Student: A tryptophan on one of the target's helices lies against the starting binder's second helix. The target is a VRR-NUC domain-containing protein from a Bacteroidota bacterium: MKKPWTKVPESDIETYLVEAVKDIGGECIKGNAHNSRGMPDRIAILPKGLVVFIEVKRPGLKPRPNQRVRIKRFRKMGHTAVYVNTYGMIDALIRWMQRQMADRRVVGTEQVCNRMTCNERITIPWKEHVEKLYT

The starting design is an 87-residue minibinder: SLEEKMYYVLEQQADNLEDDDFPDQVEIIRIAISDFAKYMLKSLPDDEKELREIAEELREAISKGESSDVIIKIMKRLIEAFRKELQ

Backbone model:
Amino acid sequence: MKKPWTKVPESDIETYLVEAVKDIGGECIKGNAHNSRGMPDRIAILPKGLVVFIEVKRPGLKPRPNQRVRIKRFRKMGHTAVYVNTYGMIDALIRWMQRQMADRRVVGTEQVCNRMTCNERITIPWKEHVEKLYT
Amino acid sequence: SLEEKMYYVLEQQADNLEDDDFPDQVEIIRIAISDFAKYMLKSLPDDEKELREIAEELREAISKGESSDVIIKIMKRLIEAFRKELQ
């Protein structure tokens, strides 16, 4: 069976990521405007000190070798570095981020009695994602 | 068809889970696979018994915290079942 062609460009995936990070209180900034080989496209800066380096790819693609080298290096320094190539991966990443932020409570008054600040973001239905990915 | 699109999503997810270069991403990919398994069970017709049975196995294995190796094997069985149906 031959693979269908997808019309979803990387910029659509990137835009979805940027908005999803904003929706949970973060900022998703460009990693570098200057030439920096393999630098992840985006850095998600989130509450509770969570920072995630994110390479954005269009559906069907994964990071190239030089991007993988940089991601591995950041990971050896103790950073979280990932890639996303579908809307569904972004939804999962956002849910993961929310879990990490909830786990990092802390601070403030010490023992925040957590009011369930588990911010389960409403995701777009999978039917819509699946239909967007392949035409 | 919807089943063709499901097949390609599964292939992509399995490929992503098999990639050893991204250990931080394993939990994220498992979340995405679990969400998709639930979607498959809601969306597949009741008479697709083999596909639904394997999809339920997938959902259960993720829920139980089974290893990535186990999850990948179940996913490959599901992908192959889809591929045969789409022939």

Tutor: All structures and binding outcomes here are predictions, with no measured affinities behind them. Each candidate is compared with the baseline, the best design so far.

Student: Would D46->K make the binder better?

Tutor: Probably, yes, so it enters the baseline. Neither side chain in this binder loop makes steady contact with the target, so the contacts don't explain the gain.

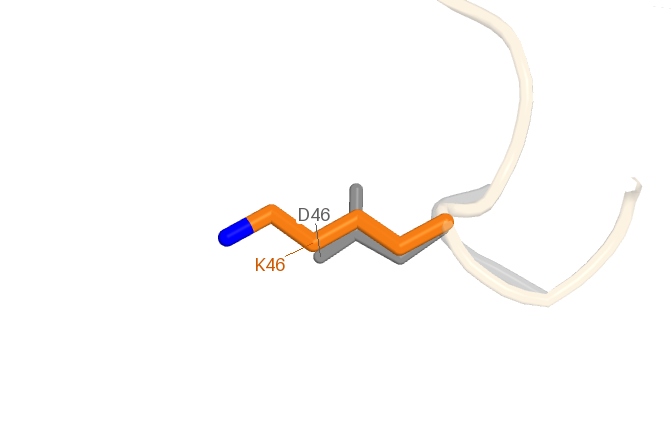
D46->K, with no target residue near enough to draw; close-ups show old side chains in gray, new ones in orange and target residues in blue. The close-ups each come from a single predicted structure, whose polar contacts are dashed; the text follows the consensus of the predictions, so the two can differ.

Student: Summarise the binding consequence of D15->N with E27->K.

Tutor: Reduced binding is predicted. N15 trades a salt bridge with target K62 for hydrogen bonds. K27 loses the bridge to target R99 and only grazes W96, that tryptophan. These basic target residues plausibly prefer acidic partners.

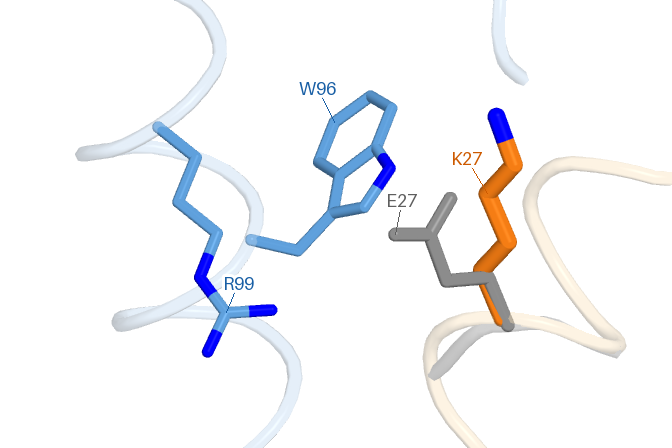
E27->K beside target W96 and R99.

Student: What consequence do Y8->N, I28->T and I31->L have together?

Tutor: Predicted binding becomes much weaker. In the first helix, N8 gives up target K3 but reaches Y134. Both isoleucines lie against target A92 and W96, whereas T28 keeps only L93 and L31 just brushes A92 and R95. Lost hydrophobic packing is a likely cause, though no single substitution can be blamed.

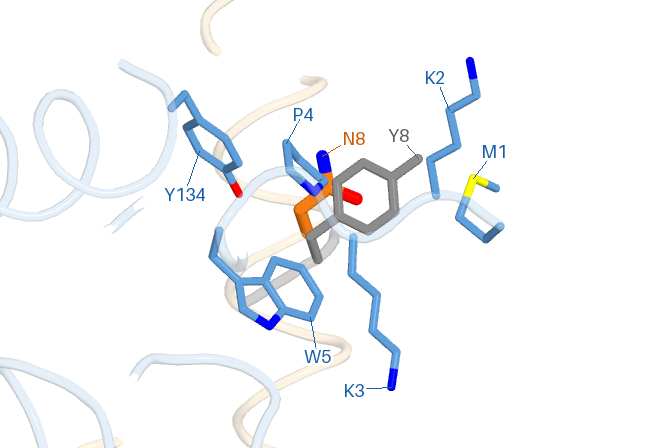
Y8->N near target K3, P4, W5 and Y134.

Student: Would K5->L, F22->Y and I31->V help?

Tutor: Probably not; the candidate looks far worse. L5 keeps its packing but loses a backbone hydrogen bond to target Y134. In the loop, Y22 exchanges packing on target T80 for a hydrogen bond to the H79 backbone. The shorter V31 holds A92 but loses R95 and W96, perhaps underfilling that surface.

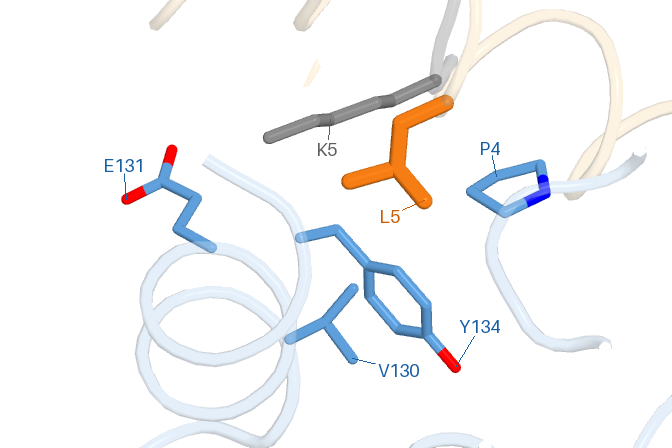
K5->L with target P4, V130, E131 and Y134.

Student: Summarise the effect of D24->N.

Tutor: Essentially unaltered binding is predicted, and the baseline stays. Both side chains hydrogen-bond to target T80 and rest against W96, suggesting that the charge is dispensable.

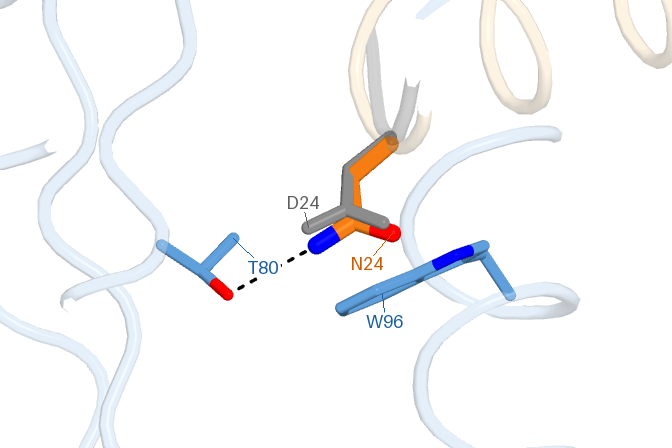
D24->N beside target T80 and W96.

Student: What follows from D20->E, Q25->E and Y39->F?

Tutor: Computed binding becomes far weaker. E20 loses the loop's salt bridge to target R75. E25 forms its own, but gives up packing on target Y83 and a hydrogen bond to that strand's backbone, which may be a poor trade. F39 keeps target W126 and K127 and adds V130.

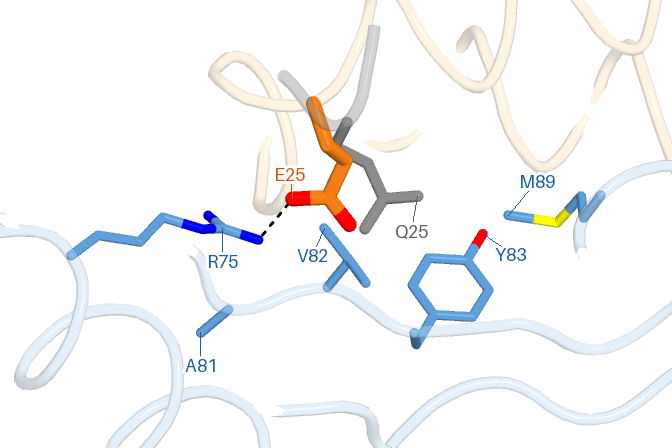
Q25->E with target R75, V82 and Y83.

Student: Would Q12->W with A32->M improve the binder?

Tutor: Probably not; it looks worse. Q12 sits against target W5, P59 and T86, while the bulky W12 touches only G60. M32 fits more closely than alanine against target G88, M89 and W126, but binder N16 loses its hydrogen bond to target N85. The tryptophan may fit poorly, though neither substitution is isolated.

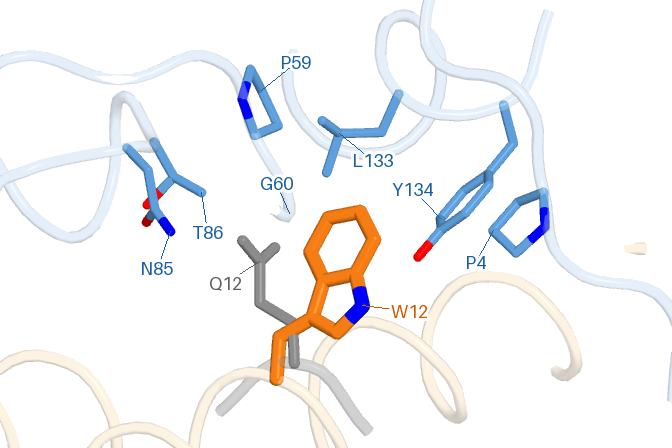
Q12->W near target P59, G60 and T86.

Student: Summarise the consequence of D35->E with Y39->F.

Tutor: Predicted binding is about the same, so neither is kept. E35 preserves the salt bridge to target R95 and adds packing on it and I124. F39 lies against target W126 and K127 as tyrosine does, so the hydroxyl seems unnecessary.

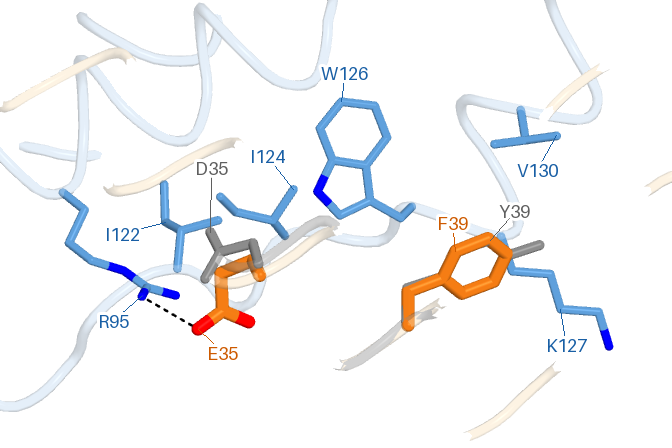
D35->E and Y39->F with target R95, I124, W126 and K127.

Student: What does N16->Y do to binding?

Tutor: It becomes weaker in the prediction. Tyrosine loses asparagine's hydrogen bond to target Y83, yet still bonds to N85 and adds packing on Y83, N85 and M89. The contacts don't readily explain the decline.

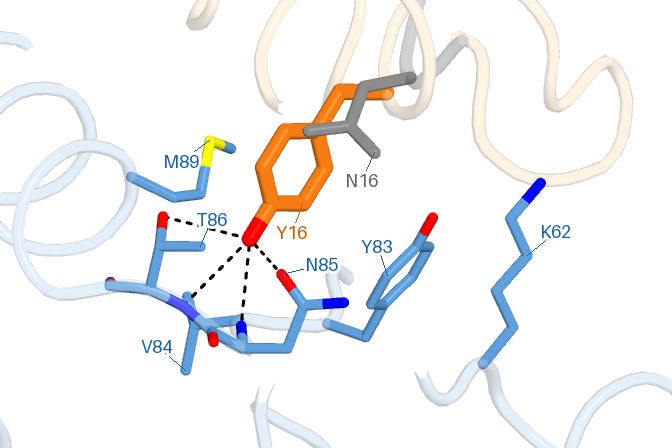
N16->Y beside target Y83, N85 and M89.

Student: Would D35->F with Y39->F make it better?

Tutor: Probably, yes, and both join the baseline. F35 gives up the salt bridge to target R95 and instead lies against D91, A92, R95 and W126, while F39 reaches V130. The candidate with E35 and F39 brings no gain, which points to F35. Its ring presumably covers the surface between the target's helices better than an acid does.

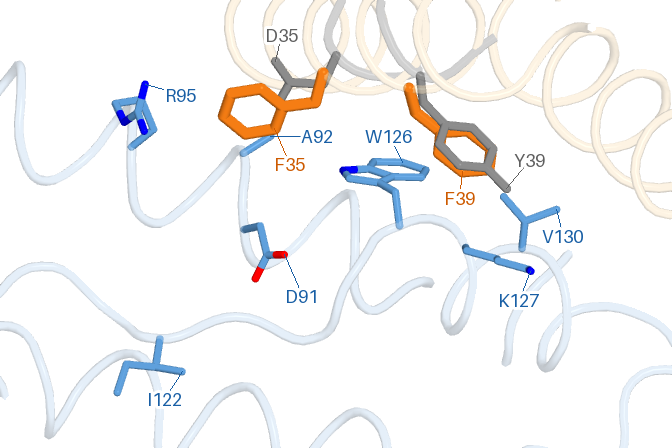
D35->F and Y39->F with target D91, A92, R95, W126 and V130.

Student: Summarise the result of D20->E, F35->D and D47->S.

Tutor: Reduced binding is expected. D35 restores the bridge to target R95 but loses packing on D91, A92 and R95, consistent with a preference for the ring. E20 again loses target R75, so the blame may be shared. Loop position 47 has no lasting contact either way.

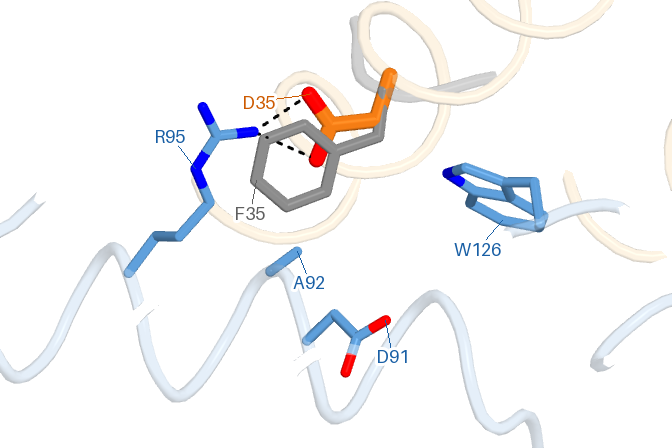
F35->D with target D91, A92, R95 and W126.

Student: What consequence do D24->N, E27->G and I31->N have?

Tutor: Modelled binding becomes much weaker. G27 loses target W96 and R99, N31 merely skims A92, and N24 shifts from T80 and W96 to R75. Since D24->N alone is neutral on an earlier baseline, the other substitutions are likelier causes. Glycine may also destabilise the helix.

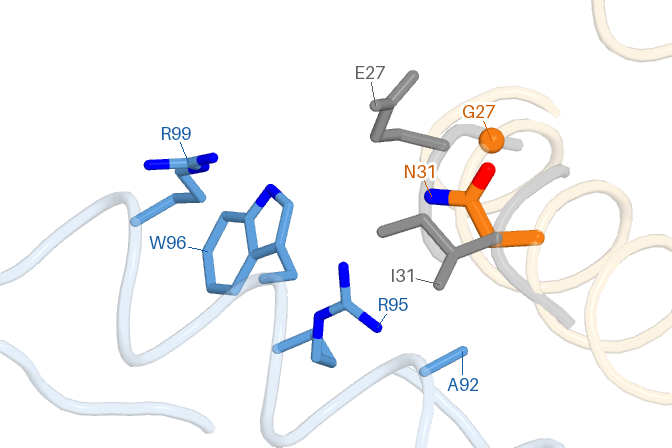
I31->N and E27->G with target A92, R95, W96 and R99.

Student: Would I31->E alone be an improvement?

Tutor: Probably not; it looks worse. Glutamate keeps target A92 and forms salt bridges with R95 and R99, but loses isoleucine's packing on W96 and those arginines. Exposed salt bridges compete with water and apparently cannot replace that nonpolar fit.

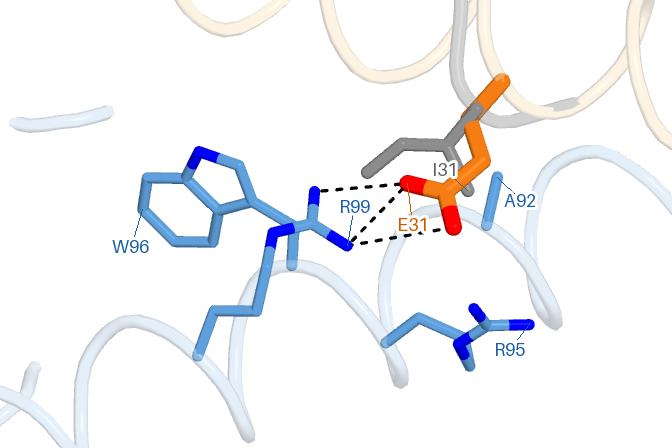
I31->E with target A92, R95, W96 and R99.

Student: Summarise the effect of E3->L, A32->E and V70->T.

Tutor: Enhanced binding is predicted, and all three enter the baseline. Where alanine hardly reaches the target, E32 nestles against G88, M89 and W126 and hydrogen-bonds to T86 and the M89 backbone. An acid suits the start of a helix, where backbone NH groups are free. Binder positions 3 and 70 make no steady contact, so E32 is the plausible contributor, though it isn't isolated.

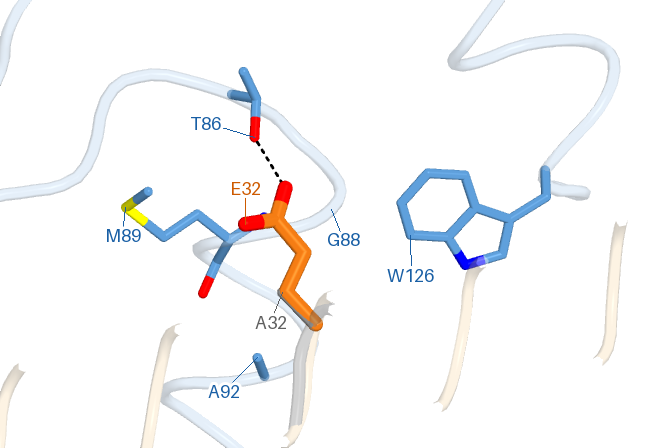
A32->E with target T86, G88, M89 and W126.

Student: What happens with D24->Y and F36->H?

Tutor: Predicted binding becomes far weaker. Y24 still touches target T80 and W96 but loses the T80 hydrogen bond that aspartate makes. H36 keeps its contact with target W126 and adds a hydrogen bond, though it is more polar than phenylalanine. Either substitution could be responsible.

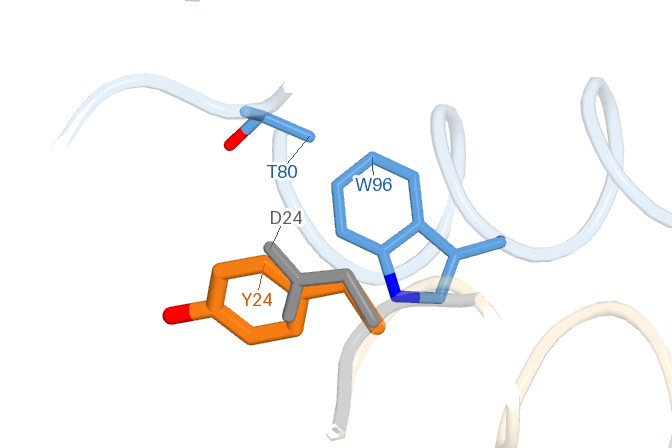
D24->Y beside target T80 and W96.

Student: Would F22->L make the binder better?

Tutor: Probably not; it looks far worse. Leucine keeps target R75 but exchanges T80 for K72. Nearby, binder D20 loses its bridge to R75, and D24 leaves W96. The phenyl ring may hold this loop in position.

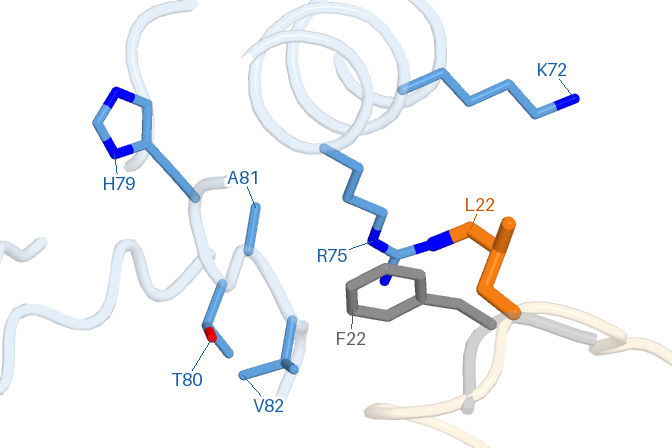
F22->L with target K72, R75 and T80.

Student: Which design is best overall?

Tutor: The one carrying E3->L, A32->E, D35->F, Y39->F, D46->K and V70->T. It is predicted to bind far better than the start, with a confidently modelled interface: SLLEKMYYVLEQQADNLEDDDFPDQVEIIRIEISFFAKFMLKSLPKDEKELREIAEELREAISKGESSDTIIKIMKRLIEAFRKELQ

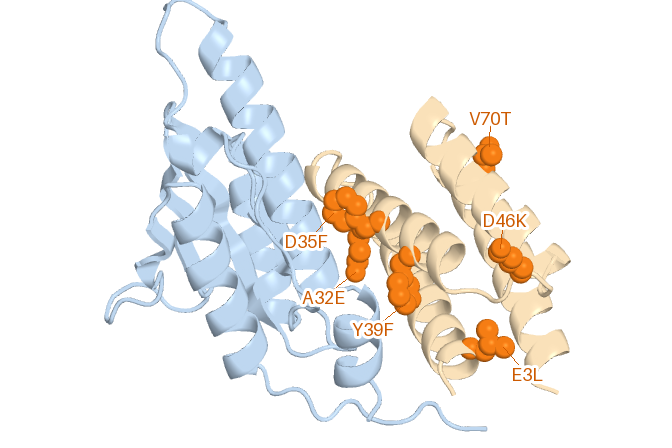
The final complex, with the target pale blue, the binder pale orange and side chains that differ from the start as orange spheres.

Student: What does this target want from a binder?

Tutor: The predictions favor a largely hydrophobic second helix, with I28 and I31 against target A92 and W96, and phenylalanines at 35, 36 and 39 around target W126. Polar partners flank that core: binder D24 or N24 at target T80, Q25 at the Y83 backbone, E27 at R99, and E32 at T86 and M89.

In the binder's loop, they favor F22 and D20 against target R75. In its first helix, they favor keeping K5 and Y8 against target Y134, and D15 paired with K62. Several of these preferences rest on grouped substitutions, so they are tentative.

They disfavor large aromatics at binder positions 12, 16 and 24, leucine at 22, and trading the packing at 31 or 35 for salt bridges.